# Fitting a Helical Minibinder to a CBS Domain-Containing Protein

A surface that mixes hydrocarbon with charge poses a chemical problem: a partner must displace water from it while compensating any polar group it buries. The site in this study, on a CBS domain-containing protein from Betaproteobacteria, was such a surface, built mostly from helices and partly from loops.

Target sequence: MSTVKTIIDKKTNTIFSVTSTEPVENVLKVMRDHRVRAVLVIDNGALTGIVSQGDCAIKVLLPHDNPAQVTVSKIMTSNPLTVTLSNTLDECMAIMVHKHIRHLPVVENNKVVGVVSIGDLVKNIIELQGSQIKFLETYIKGHGA

Starting binder, 63 residues: DDDDDDDDDDEALFKEAKKYAKNHPKLMKILKLLYKAIKKLGLDGEDKELFKKFLKKVIKLGQ

In silico complex, binder last:
Amino acid sequence: MSTVKTIIDKKTNTIFSVTSTEPVENVLKVMRDHRVRAVLVIDNGALTGIVSQGDCAIKVLLPHDNPAQVTVSKIMTSNPLTVTLSNTLDECMAIMVHKHIRHLPVVENNKVVGVVSIGDLVKNIIELQGSQIKFLETYIKGHGA
Amino acid sequence: DDDDDDDDDDEALFKEAKKYAKNHPKLMKILKLLYKAIKKLGLDGEDKELFKKFLKKVIKLGQ
């Protein structure tokens, strides 16, 4: 049984964040410097939002706004859904599909410990099932008929 | 060319993989979840190819 902890343990778990009052330009710098597509918004140690690369493109670039003058709070997803380290990959996938979201912040004991993406889930679920399929293949062929 | 060009192939592969998975409830749950994710959220590039390889592996087990 695979959980979010499995994904978080494999990733370099540096948390990249901004505050809600910072300009969007700072989100873009974090994305550039750390090659991430989503940045958490943390105010006074509490998770308050998440900003995606798409938010920046659609909500700032498309309307020709100046990212130095638009605050993160204006484009962020406020109070995002979160999961814990003990959530299963299946549960996370179901949440993402049901809510039509591609990233979930991981919170444990009121502290952000990482982010999981839909790509992370798909890769890890398929890796785990590959091992199970190999086990089933051996069992089926062992029965012969 | 529509770059989503393999949609019919994915659906046919998924339906074929489900035949094997009928006797494997955990695998069936995973197959349905992955397929729904691809249809609703989109998976591109390596992730989509990984899913196709997975479906083909499941189908092979059913033979």
């Amino acid at each position: 049984m695979s959980t979010v902890k499995t994904i978080i343990d494999k990733k370099t778990n540096t948390i990249f964040s901004v505050t809600s009052t910072e300009p969007v330009e700072n989100v873009l710098k974090v994305m550039r410097d750390h090659r991430v597509r989503a940045v958490l918004v943390i105010d006074n140690g509490a998770l308050t939002g998440i900003v995606s690369q798409g938010d920046c493109a659609i909500k700032v670039l498309l309307p020709h706004d100046n990212p130095a003058q638009v605050t993160v709070s204006k484009i962020m997803t406020s109070n995002p859904l979160t999961v814990t380290l003990s959530n299963t990959l299946d549960e996370c996938m179901a949440i993402m599909v049901h809510k039509h979201i591609r990233h979930l912040p991981v919170v444990e004991n009121n502290k952000v410990v990482g982010v999981v993406s839909i790509g992370d889930l798909v890769k890890n679920i398929i890796e785990l099932q590959g091992s199970q399929i190999k086990f089933l293949e051996t069992y089926i062929k062992g029965h012969g008929a | 060319d529509d770059d989503d060009d393999d949609d019919d192939d994915d659906e046919a592969l998924f339906k074929e993989a489900k035949k094997y998975a009928k006797n494997h409830p955990k695998l069936m749950k995973i197959l349905k979840l992955l397929y729904k994710a691809i249809k609703k959220l989109g998976l591109d590039g390596e992730d989509k190819e990984l899913f196709k390889k997975f479906l083909k592996k499941v189908i092979k087990l059913g033979q």

All structures and binding effects described here were predicted by computation, and none was measured. Each variant was made by one or more swaps in the binder and compared with its parent, the best design up to that point.

## 1. L34→K

L34, in binder helix 2, lay against target M93, V122 and I125. Taken alone, L34→K was predicted to make binding far weaker than the parent's, and leucine stayed. No reliable bound arrangement emerged. Lysine probably brought a charge into a nonpolar patch that could not repay its loss of water.

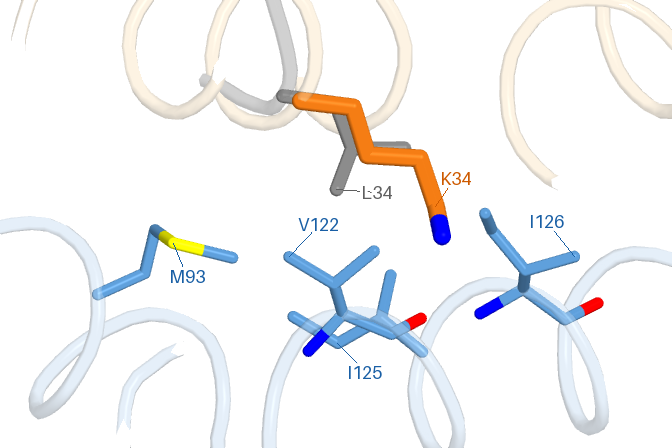
L34→K is laid onto the parent's pose beside target M93, V122, I125 and I126, with the old side chain gray, the new one orange and target residues blue. These views use one predicted model apiece and draw its polar contacts as dashes; a bond that most other predictions lack is treated as absent in the text.

## 2. G42→D

G42, in the loop after binder helix 2, made a backbone hydrogen bond to target R102. The variant's predicted affinity stayed about level with the parent's, and the swap was not kept. Aspartate preserved the bond, although binder L43 lost contact with target V122. A main-chain interaction plausibly depended little on this side chain.

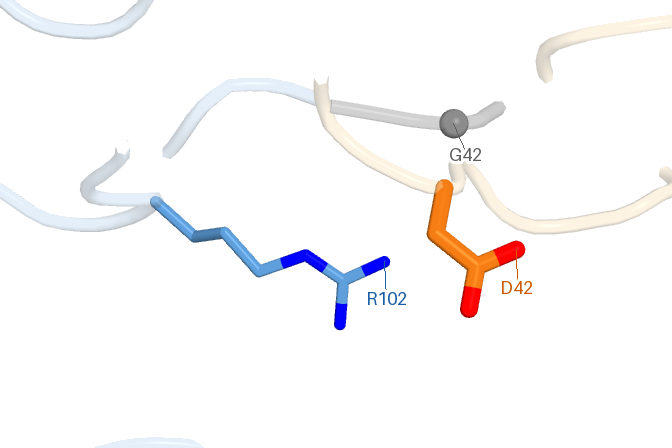
G42→D is shown with target R102.

## 3. F54→I

F54, in binder helix 3, rested on target I126, Q129 and I133. The swap severely compromised modelled affinity and was discarded. The variant could not be placed on the target with confidence. Isoleucine is also nonpolar, so the breadth and flatness of the ring probably mattered.

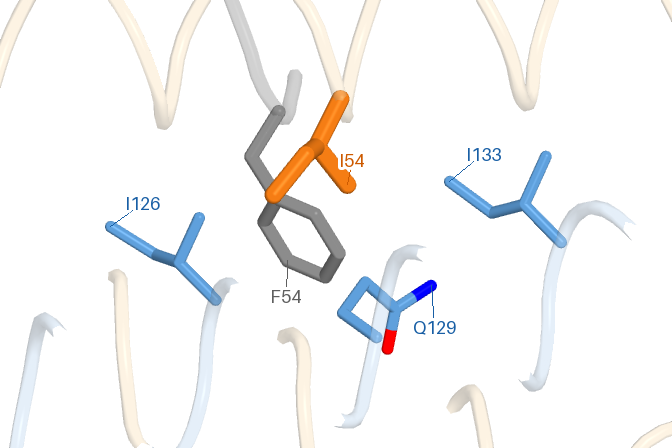
F54→I is shown with target I126, Q129 and I133.

## 4. K57→Q + L61→A

Farther along binder helix 3, K57 touched target I133, and L61 touched both I133 and E137. This variant was predicted to bind more tightly and became the parent. Q57 only grazed target I133, while A61 still met E137. The reduced contacts did not explain the gain, and neither swap was tested alone.

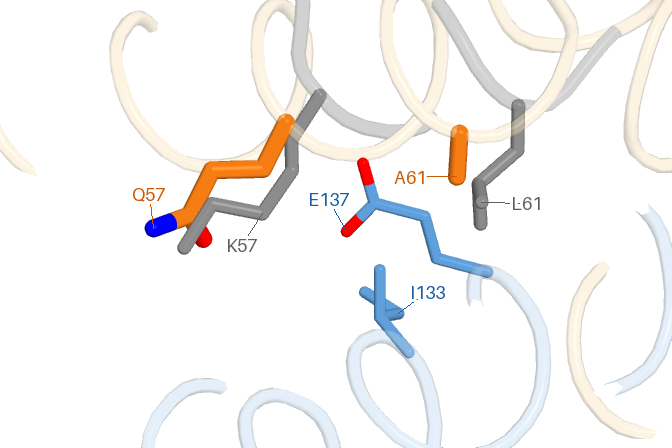
K57→Q + L61→A is shown with target I133 and E137.

## 5. K40→I

K40, late in binder helix 2, leaned on target V97. Computed affinity remained close to that of the parent, which was retained. Isoleucine met the same valine, perhaps supplying much the same surface as the hydrocarbon stem of lysine.

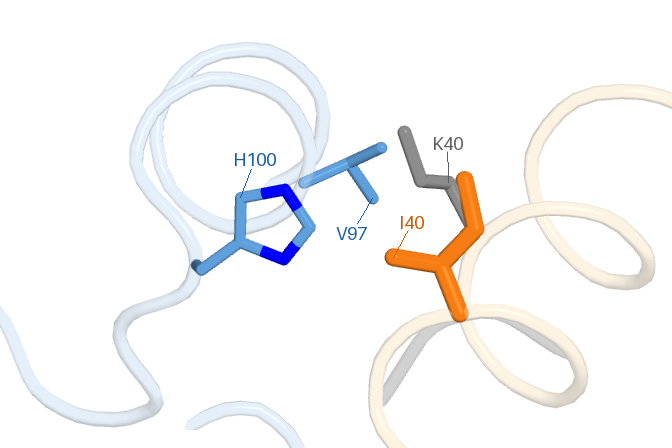
K40→I is shown with target V97 and H100.

## 6. L41→E

L41, at the end of binder helix 2, nestled among target M96, V97, H100 and I118, with a backbone hydrogen bond to R102. The swap sharply reduced predicted affinity and was dropped. No dependable complex was found. A carboxylate was probably too costly to bury in these largely nonpolar surroundings, even with an arginine nearby.

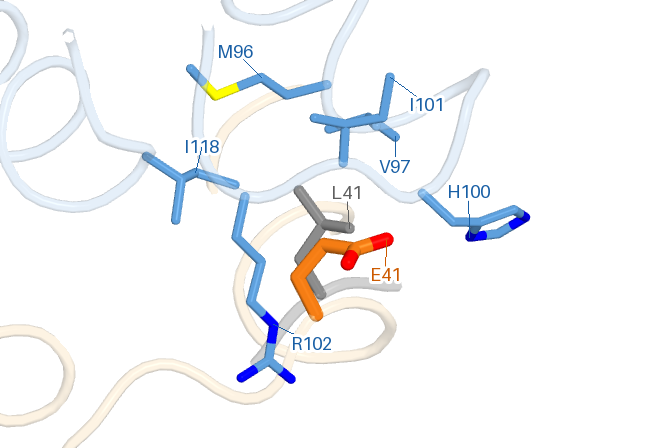
L41→E is shown with target M96, V97, H100, I101, R102 and I118.

## 7. Y20→A

Y20, in binder helix 1, just brushed target L136. The variant was expected to bind about as tightly as the parent and was not carried forward. Alanine made no lasting contact with the target, and binder A61 parted from target E137. Neither lost contact appeared to have contributed much.

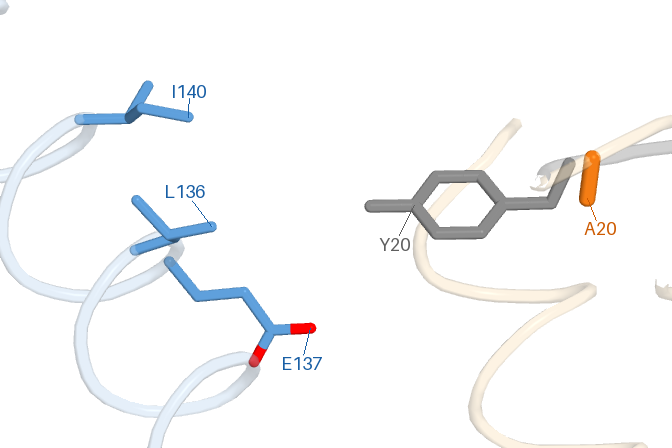
Y20→A is shown with target L136, E137 and I140.

## 8. V58→E

V58, in binder helix 3, made only glancing contact with target I133. The variant's predicted affinity sank far below the parent's, so valine stayed. No convincing bound structure remained. So light a contact hardly explained the loss; glutamate may have disturbed the binder's own packing or stranded a charge beside the interface.

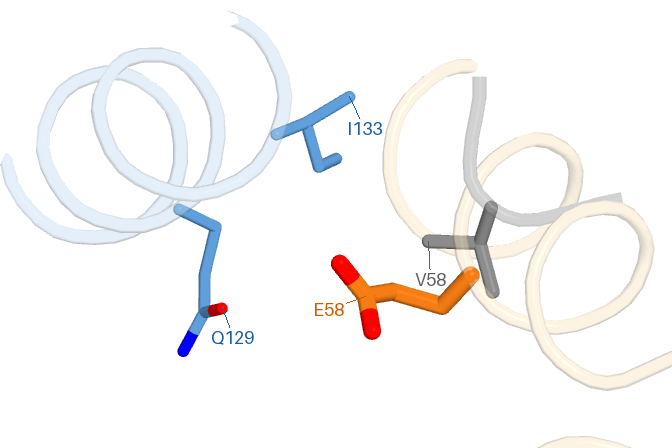
V58→E is shown with target Q129 and I133.

## 9. L41→I

Binder L41, seated against target M96, V97, H100 and I118, was exchanged for its isomer. The swap compromised predicted affinity and was set aside. Isoleucine lost target V97 but kept the other contacts, including the backbone bond to R102. Branching closer to the main chain apparently suited this pocket less well.

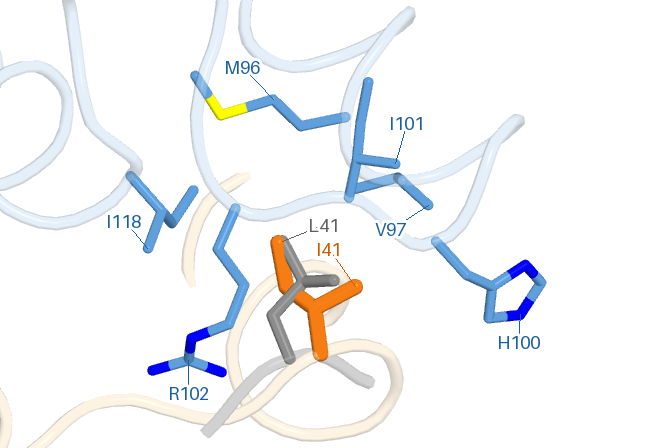
L41→I is shown with target M96, V97, H100, I101, R102 and I118.

## 10. I30→N + L43→Y

I30, in binder helix 2, touched target Q129, while L43, in the following loop, covered target I118 and V122. The variant was modelled as binding less tightly, and the parent stood.

N30 reached target I125 and Q129, but Y43 found no stable partner. Binder I38 gained target V122, and binder F51 lost target I126. Either the missing loop contacts or the new polarity at position 30 could have been responsible.

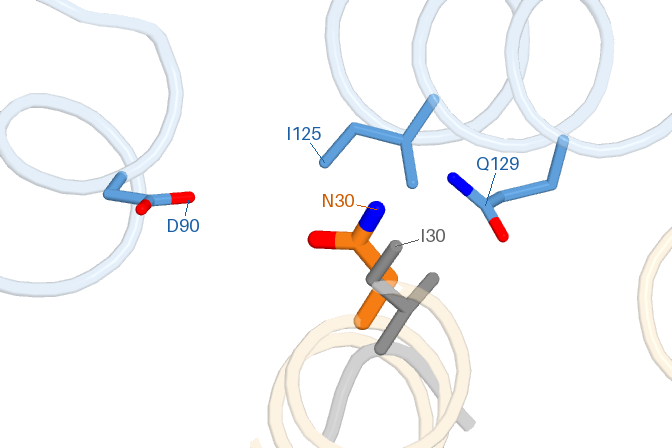
I30→N is shown with target D90, I125 and Q129.

## 11. L34→T + K36→Q

In binder helix 2, L34 met target M93, V122 and I125, and K36 lay along target V97. Computed affinity fell below the parent's, and both swaps were dropped. The new residues only skimmed those partners, and binder K40 also lost target V97. Shorter side chains probably loosened the packing, though their separate effects were unknown.

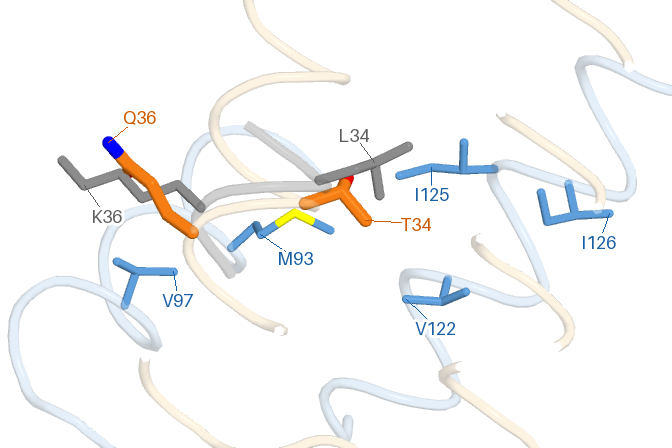
L34→T + K36→Q is shown with target M93, V97, V122, I125 and I126.

## 12. K26→Y

K26, early in binder helix 2, had no persistent contact with the target. The swap boosted predicted affinity and was carried forward. Tyrosine settled against target Q129, and neighbouring binder L27 gained target I133. The ring probably extended the interface where a flexible lysine had remained in water.

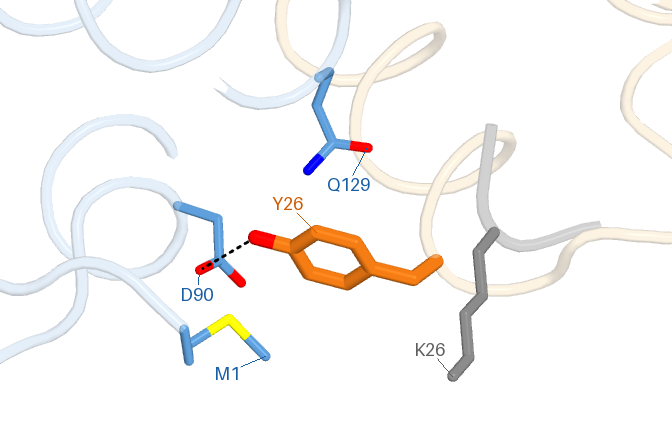
K26→Y is shown with target M1, D90 and Q129.

## 13. L34→Y + L43→D

Binder L34 now touched target M93, V122 and I126, and the binder's loop residue L43 touched target I118 and V122. The variant was predicted to bind far less tightly than the parent and was rejected. It had no well-defined position on the target. Crowding by tyrosine, burial of aspartate, or both could account for the loss.

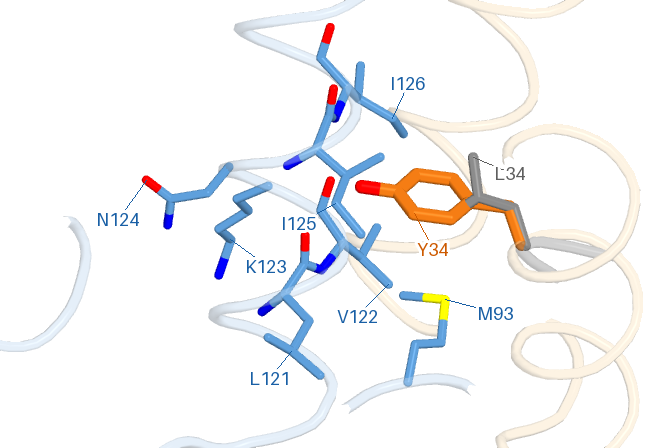
L34→Y is laid onto the parent's pose beside target M93, L121, V122, K123, N124, I125 and I126.

## 14. E46→W

E46, near the start of binder helix 3, lightly touched target K123. The variant's modelled affinity dropped below the parent's, and glutamate stayed. Tryptophan found no regular contact, and binder L27 lost target I133. The swap may have removed a loose electrostatic attraction without adding useful packing.

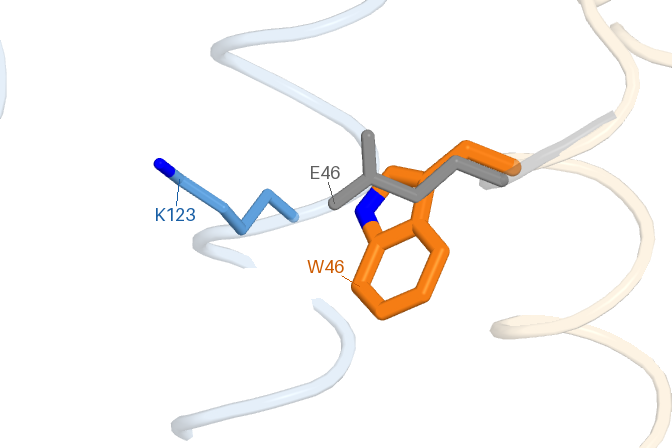
E46→W is shown with target K123.

## 15. I30→V + K40→I

In helix 2 of this parent, I30 lay against target I125 and Q129, and K40 made a backbone hydrogen bond to target H100. Together the swaps raised predicted affinity, giving a new parent.

V30 kept the same partners, and I40 rested against target H100. Binder F54 gained target G130, and binder A61 made a backbone hydrogen bond to target K141. The helices may have seated more closely. K40→I had been neutral in an earlier parent, which hinted at a role for valine without isolating it.

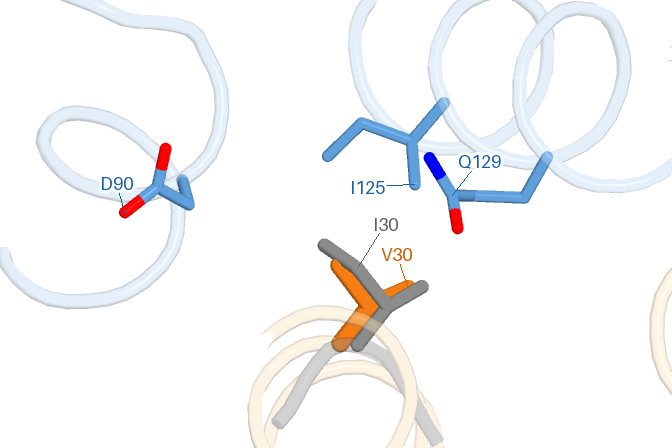
I30→V is shown with target D90, I125 and Q129.

## 16. L34→I + I40→Y

In binder helix 2, L34 contacted target M93, V122 and I126, and I40 contacted target H100. The variant was expected to bind much more weakly than the parent and was not kept. I34 retained leucine's partners, but Y40 scarcely reached target H100, and binder A61 lost its bond to target K141. These changes cast suspicion on tyrosine, although this variant could not separate the swaps.

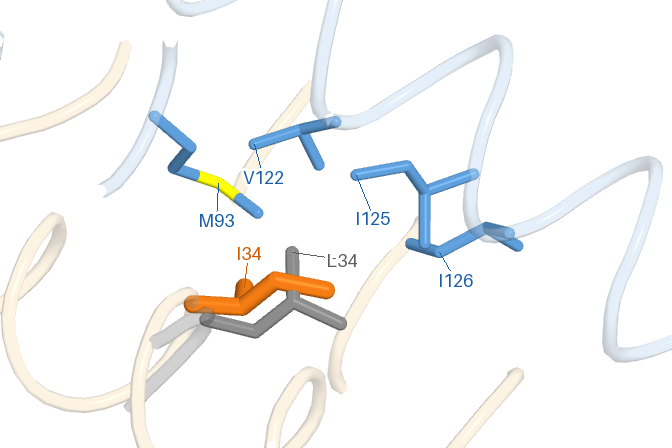
L34→I is shown with target M93, V122, I125 and I126.

## 17. V30→L + Q63→W

V30, in binder helix 2, sat against target I125 and Q129, while the binder's terminal Q63 grazed target K141. Predicted affinity fell far below the parent's, and both swaps were discarded. No trustworthy complex emerged. Leucine may have crowded a space suited to valine, or tryptophan may have disturbed the interface's edge.

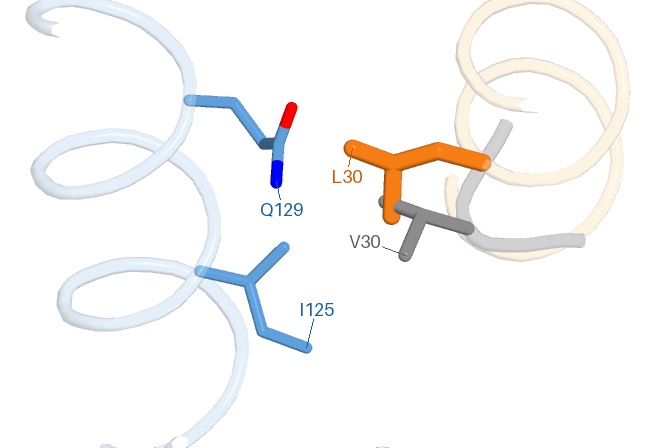
V30→L is shown with target I125 and Q129.

## 18. L34→I

Binder L34, still against target M93, V122 and I126, was now changed with I40 left in place. The swap boosted predicted affinity and was kept. Isoleucine held the same partners, while binder L27 lost target I133, so the contacts alone did not explain the gain. Its shape perhaps fitted the patch more closely. The comparison also implicated I40→Y in the loss seen in variant 16, at least alongside I34.

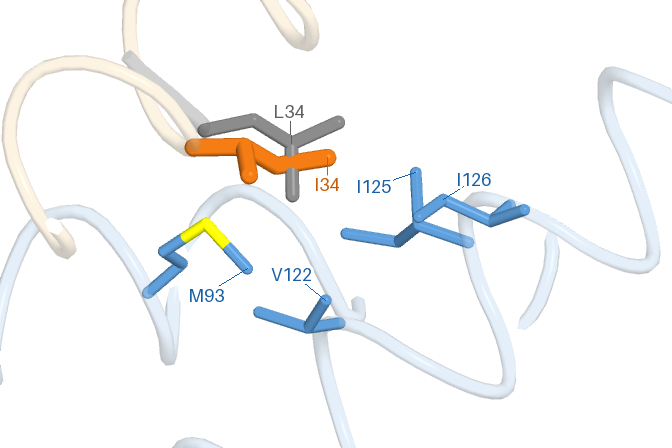
L34→I is shown with target M93, V122, I125 and I126.

## The resulting design

Variant 18 was the best overall, with predicted binding far better than that of the starting design. It carried K26→Y + I30→V + L34→I + K40→I + K57→Q + L61→A.

Final sequence: DDDDDDDDDDEALFKEAKKYAKNHPYLMKVLKLIYKAIKILGLDGEDKELFKKFLKQVIKAGQ

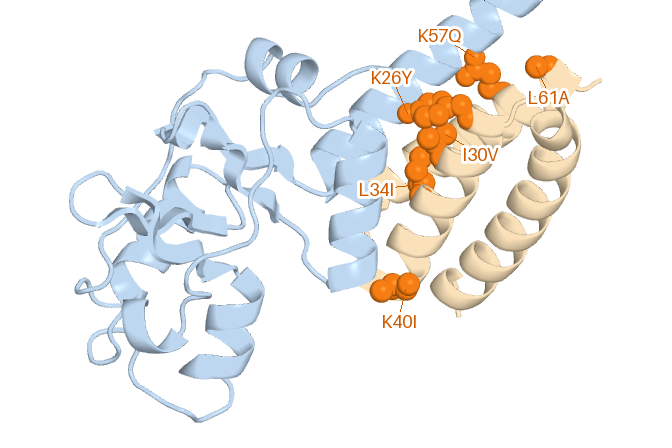
The whole final complex is shown with the target pale blue, the binder pale orange and the side chains that differ from the start as orange spheres.

In this confidently modelled complex, binder helices 2 and 3 and their connecting loop formed the interface. Binder Y26 touched target M1, D90 and Q129 and hydrogen-bonded to D90. Binder Q57 lay against target I133 and hydrogen-bonded to the backbone of G130.

## What the target wanted from a binder

The predictions favored a nonpolar centre with closely matched shapes. Binder position 34 preferred isoleucine against target M93, V122 and I126, whereas position 41 preferred leucine against target M96, V97, H100 and I118. The same exchange of isomers thus had opposite effects on a single helix. Position 54 favored phenylalanine over isoleucine along the target helix from I126 to I133.

Around this centre, the predictions favored tyrosine at binder position 26. Valine at 30, isoleucine at 40, leucine at 43, glutamine at 57 and alanine at 61 drew their support only from paired swaps. Salt bridges from binder K29, D44 and D47 to target D90, R37 and K123, respectively, completed the model, although those positions were never varied.

The predictions disfavored lysine at binder position 34, glutamate at 41 or 58, tryptophan at 46, and tyrosine at 40 alongside I34. Variants with threonine or tyrosine at 34, asparagine or leucine at 30, or tyrosine or aspartate at 43 also fared worse, each with another swap present. Overall, the models favored keeping charge out of the nonpolar centre and choosing its side chains for fit rather than size.